Shaping a nanobody against a LysR-type helix-turn-helix domain

The surface this nanobody covers is mostly helical, mixing acidic and basic side chains with a few hydrophobic ones. It belongs to an HTH LysR-type domain-containing protein from Paraburkholderia. All structures and binding outcomes here come from computational prediction, not measurement.

Target: MDQFKEVELFIEVAESGNISRAAEALDLSISAASRYLAAIEARLGVQLIRCNTRSLFLTEAGAEFHRRCKSVLTDLREAEAVAKKL

Starting nanobody: QVQLQESGGGLVQPGGSLRLSCAASGSISFLAPVGWYRQPPGKQREWVATIEGYEPTEYADSVKGRFAISRDNAKNTVYLQMNDLKPEDTAVYYCNAKTRRGESWGQGTQVTVSS

Numbering runs sequentially along each chain, with no antibody scheme. Changes are always in the nanobody, and the residues they contact are the target's. Each mutant is compared with the parent sequence, the best design up to that point.

What happens with Ser29 to Thr in CDR1 and Tyr54 to Asp in CDR2? Ser29 hydrogen-bonds to the target's Glu12, while Tyr54 bonds to Glu15 and His66 and rests against Lys70 and Leu73. Predicted binding is weaker, with no reliable placement. Asp may suffer from losing the ring and bringing negative charge near Glu15.

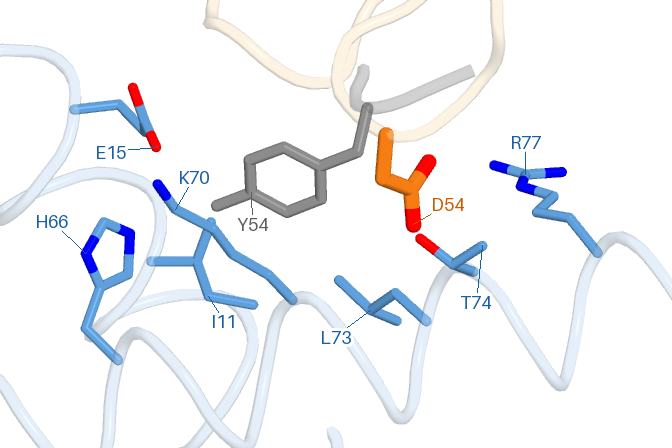
Tyr54 to Asp, overlaid on the parent's pose near target Glu15, His66 and Lys70, with the old side chain gray, the new orange and the target's residues blue. Here and below, any dashes link polar atoms that lie close in one sampled model; the text follows the consensus of the predictions, so the two can differ.

How about Gly26 to Tyr in CDR1 with Arg100 to Gly in CDR3? Gly26 grazes the target's Glu24. Arg100 forms a salt bridge with Glu8 and touches target Leu26, though it lies near the positive Lys5. Predicted affinity is lower and the pose uncertain, plausibly because glycine cannot replace that bridge.

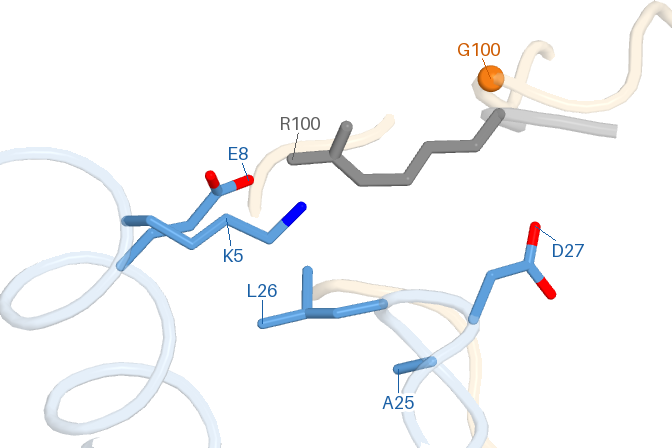
Arg100 to Gly, overlaid on the parent's pose near target Lys5, Glu8 and Leu26.

What do Phe30 to Leu in CDR1 and Tyr54 to Lys do? Phe30 lies against the target's Glu15 and bonds to Glu12 through its backbone, while Tyr54 spans Glu15, His66, Lys70 and Leu73. The pair is predicted to impair binding, leaving no dependable pose. Two rings disappear, and the new lysine may repel Lys70.

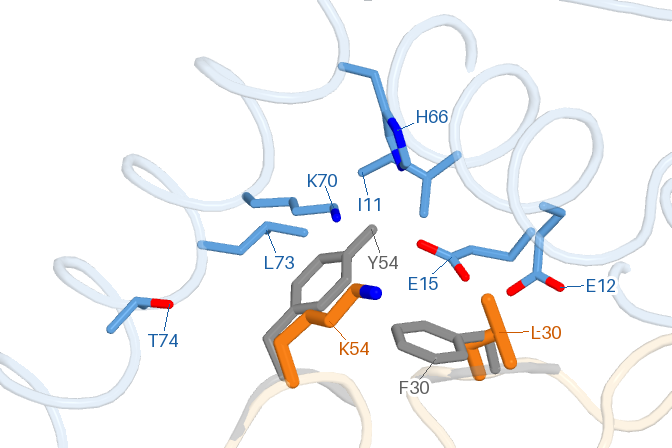
Tyr54 to Lys and Phe30 to Leu, overlaid on the parent's pose near target Glu12, Glu15 and Lys70.

What follows from Ser27 to Val in CDR1 and Glu55 to Trp in CDR2? Ser27 bonds to the backbone of target Arg21 and touches Glu24 and Ala25, while Glu55 leans on Arg77. Predicted binding is stronger, and this mutant becomes the parent sequence. Val27 keeps the same neighbors and forms a backbone hydrogen bond to Glu24, and Trp55 spreads across Thr74, Arg77 and Glu78. Nanobody Asn73 and Asn76 replace Ala74 in bonding to Arg21, while Leu31 leaves target Leu73. Added nonpolar contact probably helps, though the two changes cannot be separated.

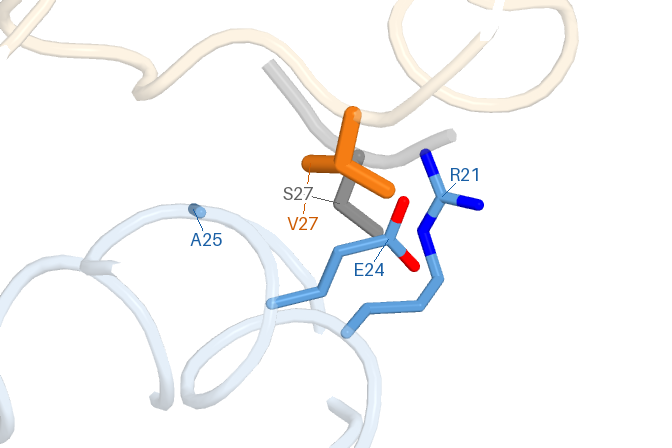
Ser27 to Val beside target Arg21, Glu24 and Ala25.

How does Glu52 to Tyr in CDR2 fare with Arg101 to Lys in CDR3? The old residues form salt bridges with the target's Arg77 and Asp27, respectively. Predicted affinity falls, and no convincing pose emerges. Tyrosine lacks the charge for the first bridge, and lysine may not reproduce arginine's geometry in the second.

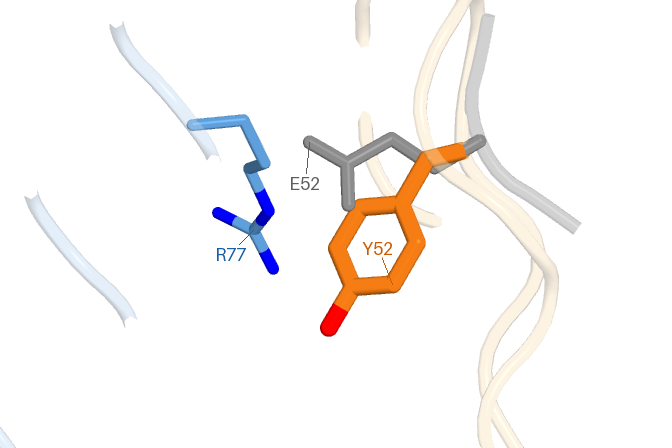
Glu52 to Tyr beside target Arg77.

What about Val27 to Ser and Trp55 to Gln? Val27 sits against the target's Arg21, Glu24 and Ala25, and Trp55 covers Thr74, Arg77 and Glu78. Predicted binding is weaker, with the placement unresolved. Smaller, polar side chains presumably surrender the packing recently gained.

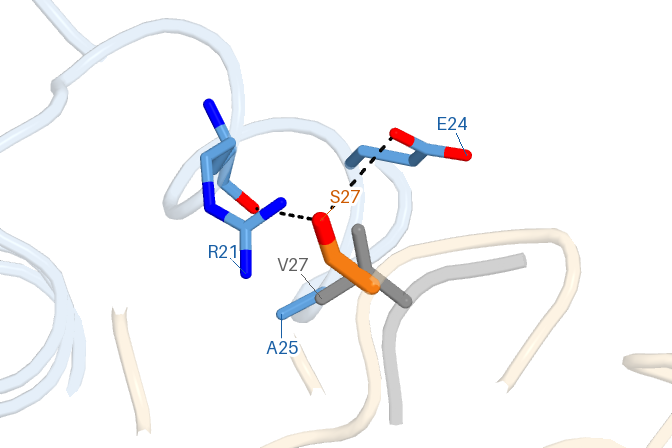
Val27 to Ser beside target Arg21, Glu24 and Ala25.

What comes of Glu52 to Lys with Arg101 to Gly? Glu52 pairs with the target's Arg77, and Arg101 with Asp27. Predicted affinity is far lower, and no pose is trustworthy. Neither salt bridge can survive, and facing Arg77 with a positive charge probably adds repulsion.

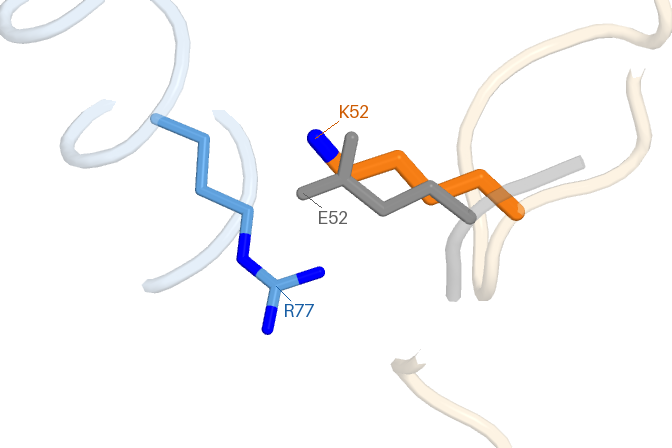
Glu52 to Lys beside target Arg77.

Where do Gly26 to Leu and Ser29 to Ala lead? Gly26 hardly reaches the target's Glu24, while Ser29 bonds to Glu12 and touches Ala25. Together they are predicted to improve binding, and both enter the parent sequence. The new leucine rests on Glu24, and Ala29 retains Ala25. Nanobody Leu31 now bonds to Glu12 through its backbone and regains target Leu73, while Arg101 bonds to the backbone of Glu24. Giving up the serine's bond may let CDR1 settle more favorably.

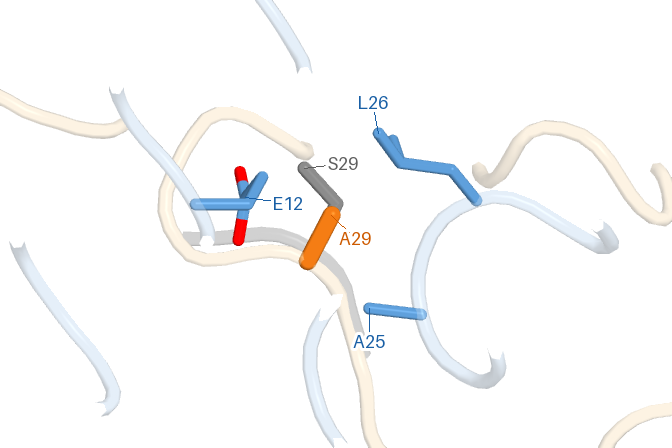
Ser29 to Ala near target Glu12, Ala25 and Leu26.

What is the effect of Leu31 to Phe in CDR1 with Tyr54 to Leu? Both old residues touch the target's Ile11 and Leu73. Leu31 also bonds to Glu12, and Tyr54 to Glu15 and His66. Predicted binding is much weaker, without a credible pose. All the new side chains are hydrophobic, so shape may matter: a rigid ring could crowd position 31, while leucine could underfill 54.

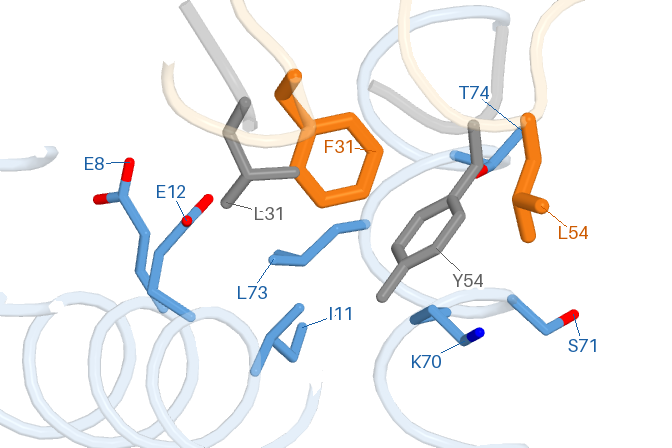
Tyr54 to Leu and Leu31 to Phe near target Ile11, Glu12, Lys70 and Leu73.

How do Leu26 to Lys and Arg101 to His compare with the parent? Nanobody Leu26 lies on the target's Glu24, and Arg101 bonds to that residue's backbone while bridging to Asp27. Predicted affinity is lower. Lys26 only brushes Glu24 and Asp27, despite their opposite charge. His101 hydrogen-bonds to Asp27 but loses the salt bridge and the Glu24 bond, probably being too short and mostly neutral.

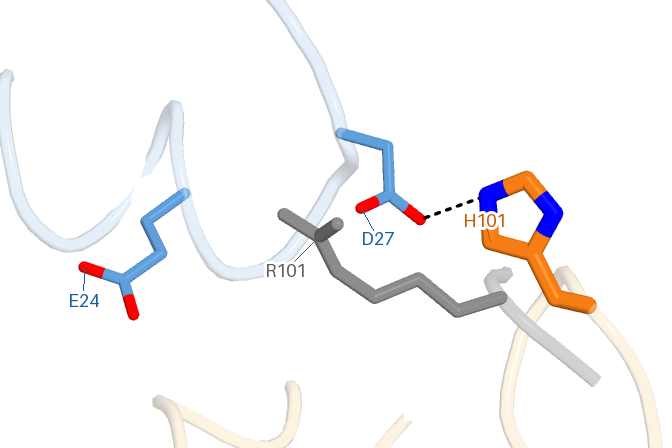
Arg101 to His beside target Glu24 and Asp27.

What if CDR1 takes Ile28 to Gln and Leu31 to Ile? Ile28 scarcely meets the target's Ala25, whereas Leu31 touches Ile11 and Leu73 and bonds to Glu12. Predicted binding is far weaker, and the nanobody finds no clear placement. Branching next to the backbone at 31 may distort the loop, or Ile28 may support it in ways its target contacts do not reveal.

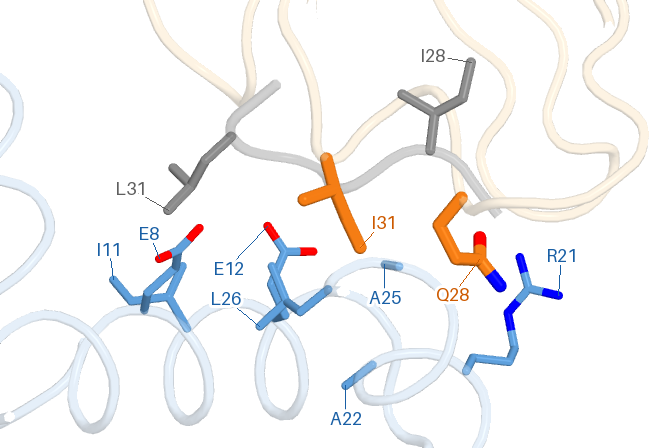
Leu31 to Ile and Ile28 to Gln, overlaid on the parent's pose near target Ile11, Glu12 and Ala25.

What results from Leu31 to Met and Tyr54 to Phe? The old pair shares the target's Ile11 and Leu73, and the tyrosine hydrogen-bonds to Glu15 and His66. Predicted affinity is higher, making this the parent sequence. Met31 keeps Ile11 and the backbone bond to Glu12, and Phe54 lies against Ile11, His66 and Lys70. Nanobody Trp55 takes over Leu73 and bonds to Thr74, leaving Glu78. The hydroxyl appears dispensable here, and flexible methionine may help the rings settle.

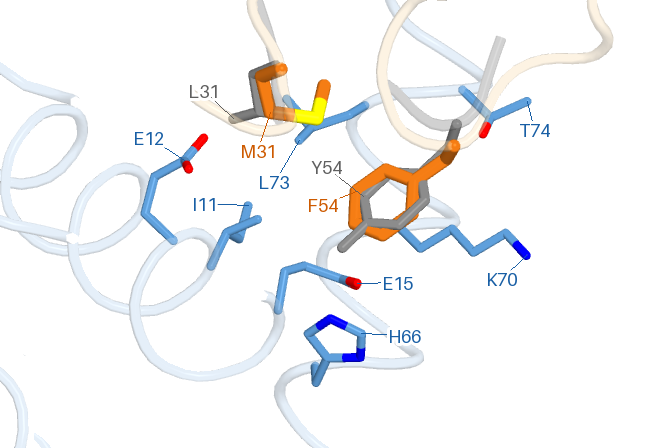
Tyr54 to Phe and Leu31 to Met near target Ile11, His66, Lys70 and Leu73.

And Leu26 to Ile with Ala29 to Ser? The old residues rest on the target's Glu24 and Ala25, respectively. This combination is predicted to impair binding severely. Ile26 makes only glancing contact, and Ser29 bonds to Glu12 again, while Met31 loses both Glu12 and Ile11. Phe54 trades His66 for Leu73. The serine may compete with the loop's backbone for Glu12, although the isoleucine could also contribute.

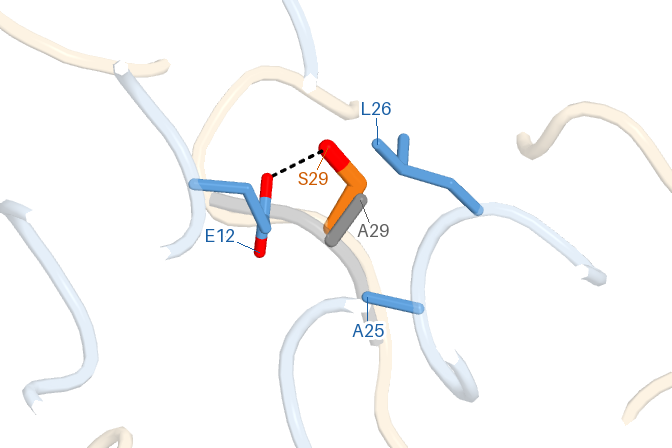
Ala29 to Ser near target Glu12, Ala25 and Leu26.

How does the interface respond to Phe30 to Asp and Arg100 to Asn? Phe30 contacts the target's Glu12 and Glu15, while Arg100 bridges to Glu8 and touches target Leu26. Predicted affinity drops sharply, and the pose becomes unreliable. Adding a negative charge and removing a positive one probably suits this acidic helix poorly.

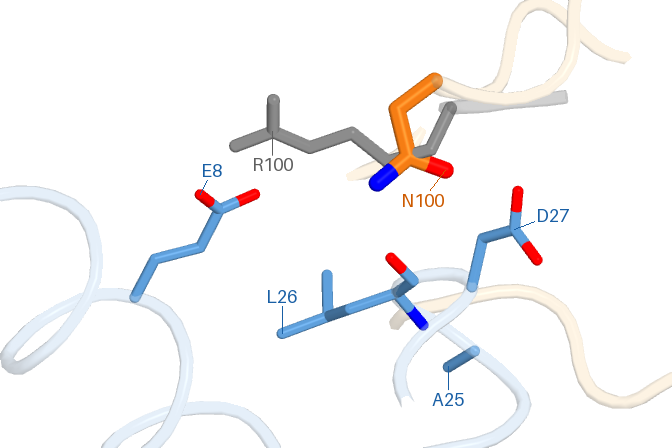
Arg100 to Asn, overlaid on the parent's pose near target Glu8 and Leu26.

What about Phe30 to Thr and Arg100 to Ser? Again the starting points are a ring against the target's Glu15 and a salt bridge to Glu8. Predicted binding is weaker. Thr30 keeps the backbone bond to Glu12 and adds a side-chain one, and Ser100 still touches target Leu26. Those seem insufficient to offset losing the ring contact and bridge, along with Met31's bond to Glu12 and Phe54's contact with His66.

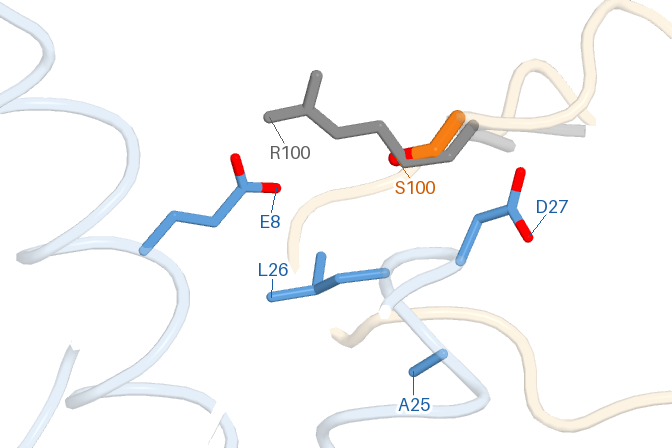
Arg100 to Ser near target Glu8 and Leu26.

What do Val27 to Ile and Phe30 to Lys bring? Val27 nestles against the target's Arg21, Glu24 and Ala25, and Phe30 against Glu15. Predicted affinity is much lower, with no settled pose. Isoleucine may be too bulky, or lysine may not replace the ring even among acidic neighbors.

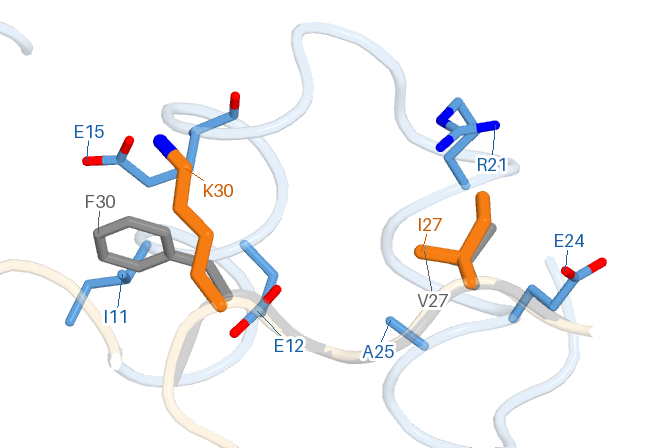
Phe30 to Lys and Val27 to Ile, overlaid on the parent's pose near target Glu15, Arg21 and Ala25.

How do Trp55 to Asn and Arg101 to Glu turn out? Trp55 covers the target's Leu73, Thr74 and Arg77, and Arg101 holds Glu24 and Asp27. Predicted binding weakens greatly, and the placement is doubtful. Asparagine offers little packing surface, and glutamate likely repels both acidic residues.

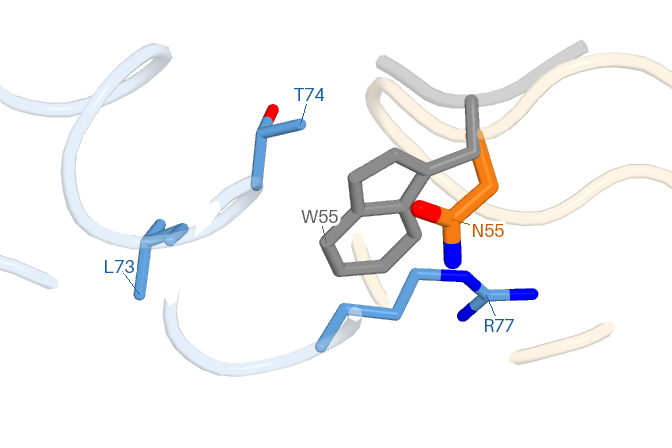
Trp55 to Asn, overlaid on the parent's pose near target Leu73, Thr74 and Arg77.

What happens with Val27 to Thr and Phe54 to Leu? Val27 touches the target's Arg21, Glu24 and Ala25, and Phe54 touches Ile11, His66 and Lys70. Predicted affinity is far lower. Thr27 preserves valine's contacts and adds a hydrogen bond to Glu24, but Leu54 retains only Lys70. Met31 loses Ile11, and Trp55 its bond to Thr74. This points toward the missing ring, without clearing threonine.

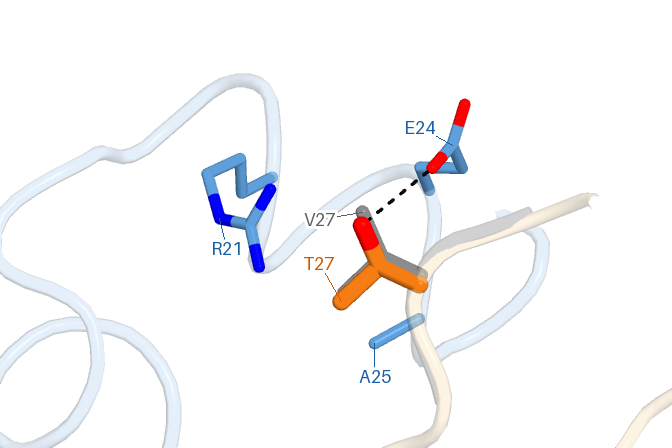
Val27 to Thr beside target Arg21, Glu24 and Ala25.

What is the result of Ala29 to Asp with Trp55 to Asn? Ala29 meets the target's Ala25, while Trp55 lies across Leu73, Thr74 and Arg77. The changes are predicted to impair binding heavily, yielding no reliable pose. Aspartate probably repels nearby Glu12, compounding the loss of the large ring.

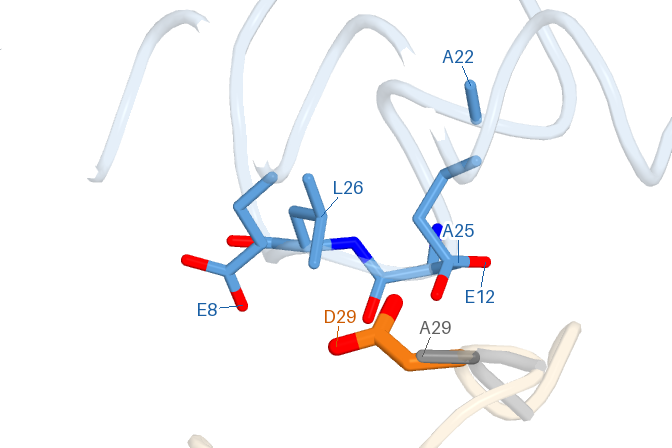
Ala29 to Asp, overlaid on the parent's pose near target Glu12 and Ala25.

The best design overall carries Gly26 to Leu, Ser27 to Val, Ser29 to Ala, Leu31 to Met, Tyr54 to Phe and Glu55 to Trp. Its predicted binding is far stronger than the starting nanobody's, and its modelled interface is moderately confident.

Final nanobody: QVQLQESGGGLVQPGGSLRLSCAASLVIAFMAPVGWYRQPPGKQREWVATIEGFWPTEYADSVKGRFAISRDNAKNTVYLQMNDLKPEDTAVYYCNAKTRRGESWGQGTQVTVSS

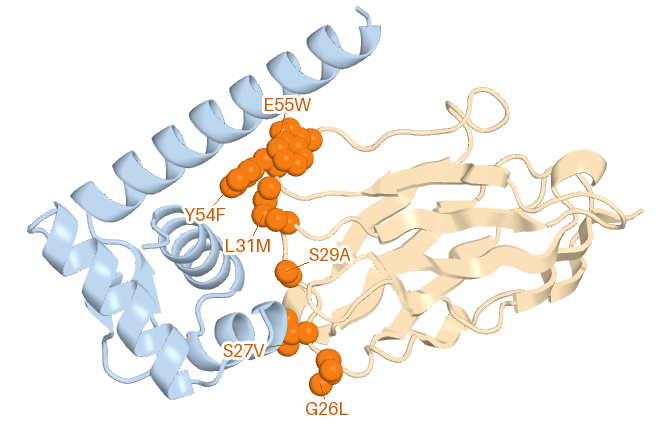
The whole final complex, with the target pale blue, the nanobody pale orange and side chains that differ from the start as orange spheres.

What does this target want from a binder? Changes came in pairs, so individual preferences remain inferences. In CDR1, the predictions favor nonpolar side chains of particular shapes: Leu26, Val27 and small Ala29 along the target's Arg21, Glu24 and Ala25, then Phe30 on Glu15 and Met31 on Ile11. The backbone at 30 and 31 bonds to target Glu12. In CDR2, they favor aromatic Phe54 and Trp55 over the helix running from target His66 to Arg77.

Complementary charges complete the modelled interface: nanobody Glu52 and Glu58 pair with target Arg77, Arg100 with Glu8, and Arg101 with Asp27. The predictions discourage removing or reversing the charges at 52, 100 and 101, replacing the rings with nonaromatic residues, making position 29 polar, or adding a hydrogen bond at the expense of packing.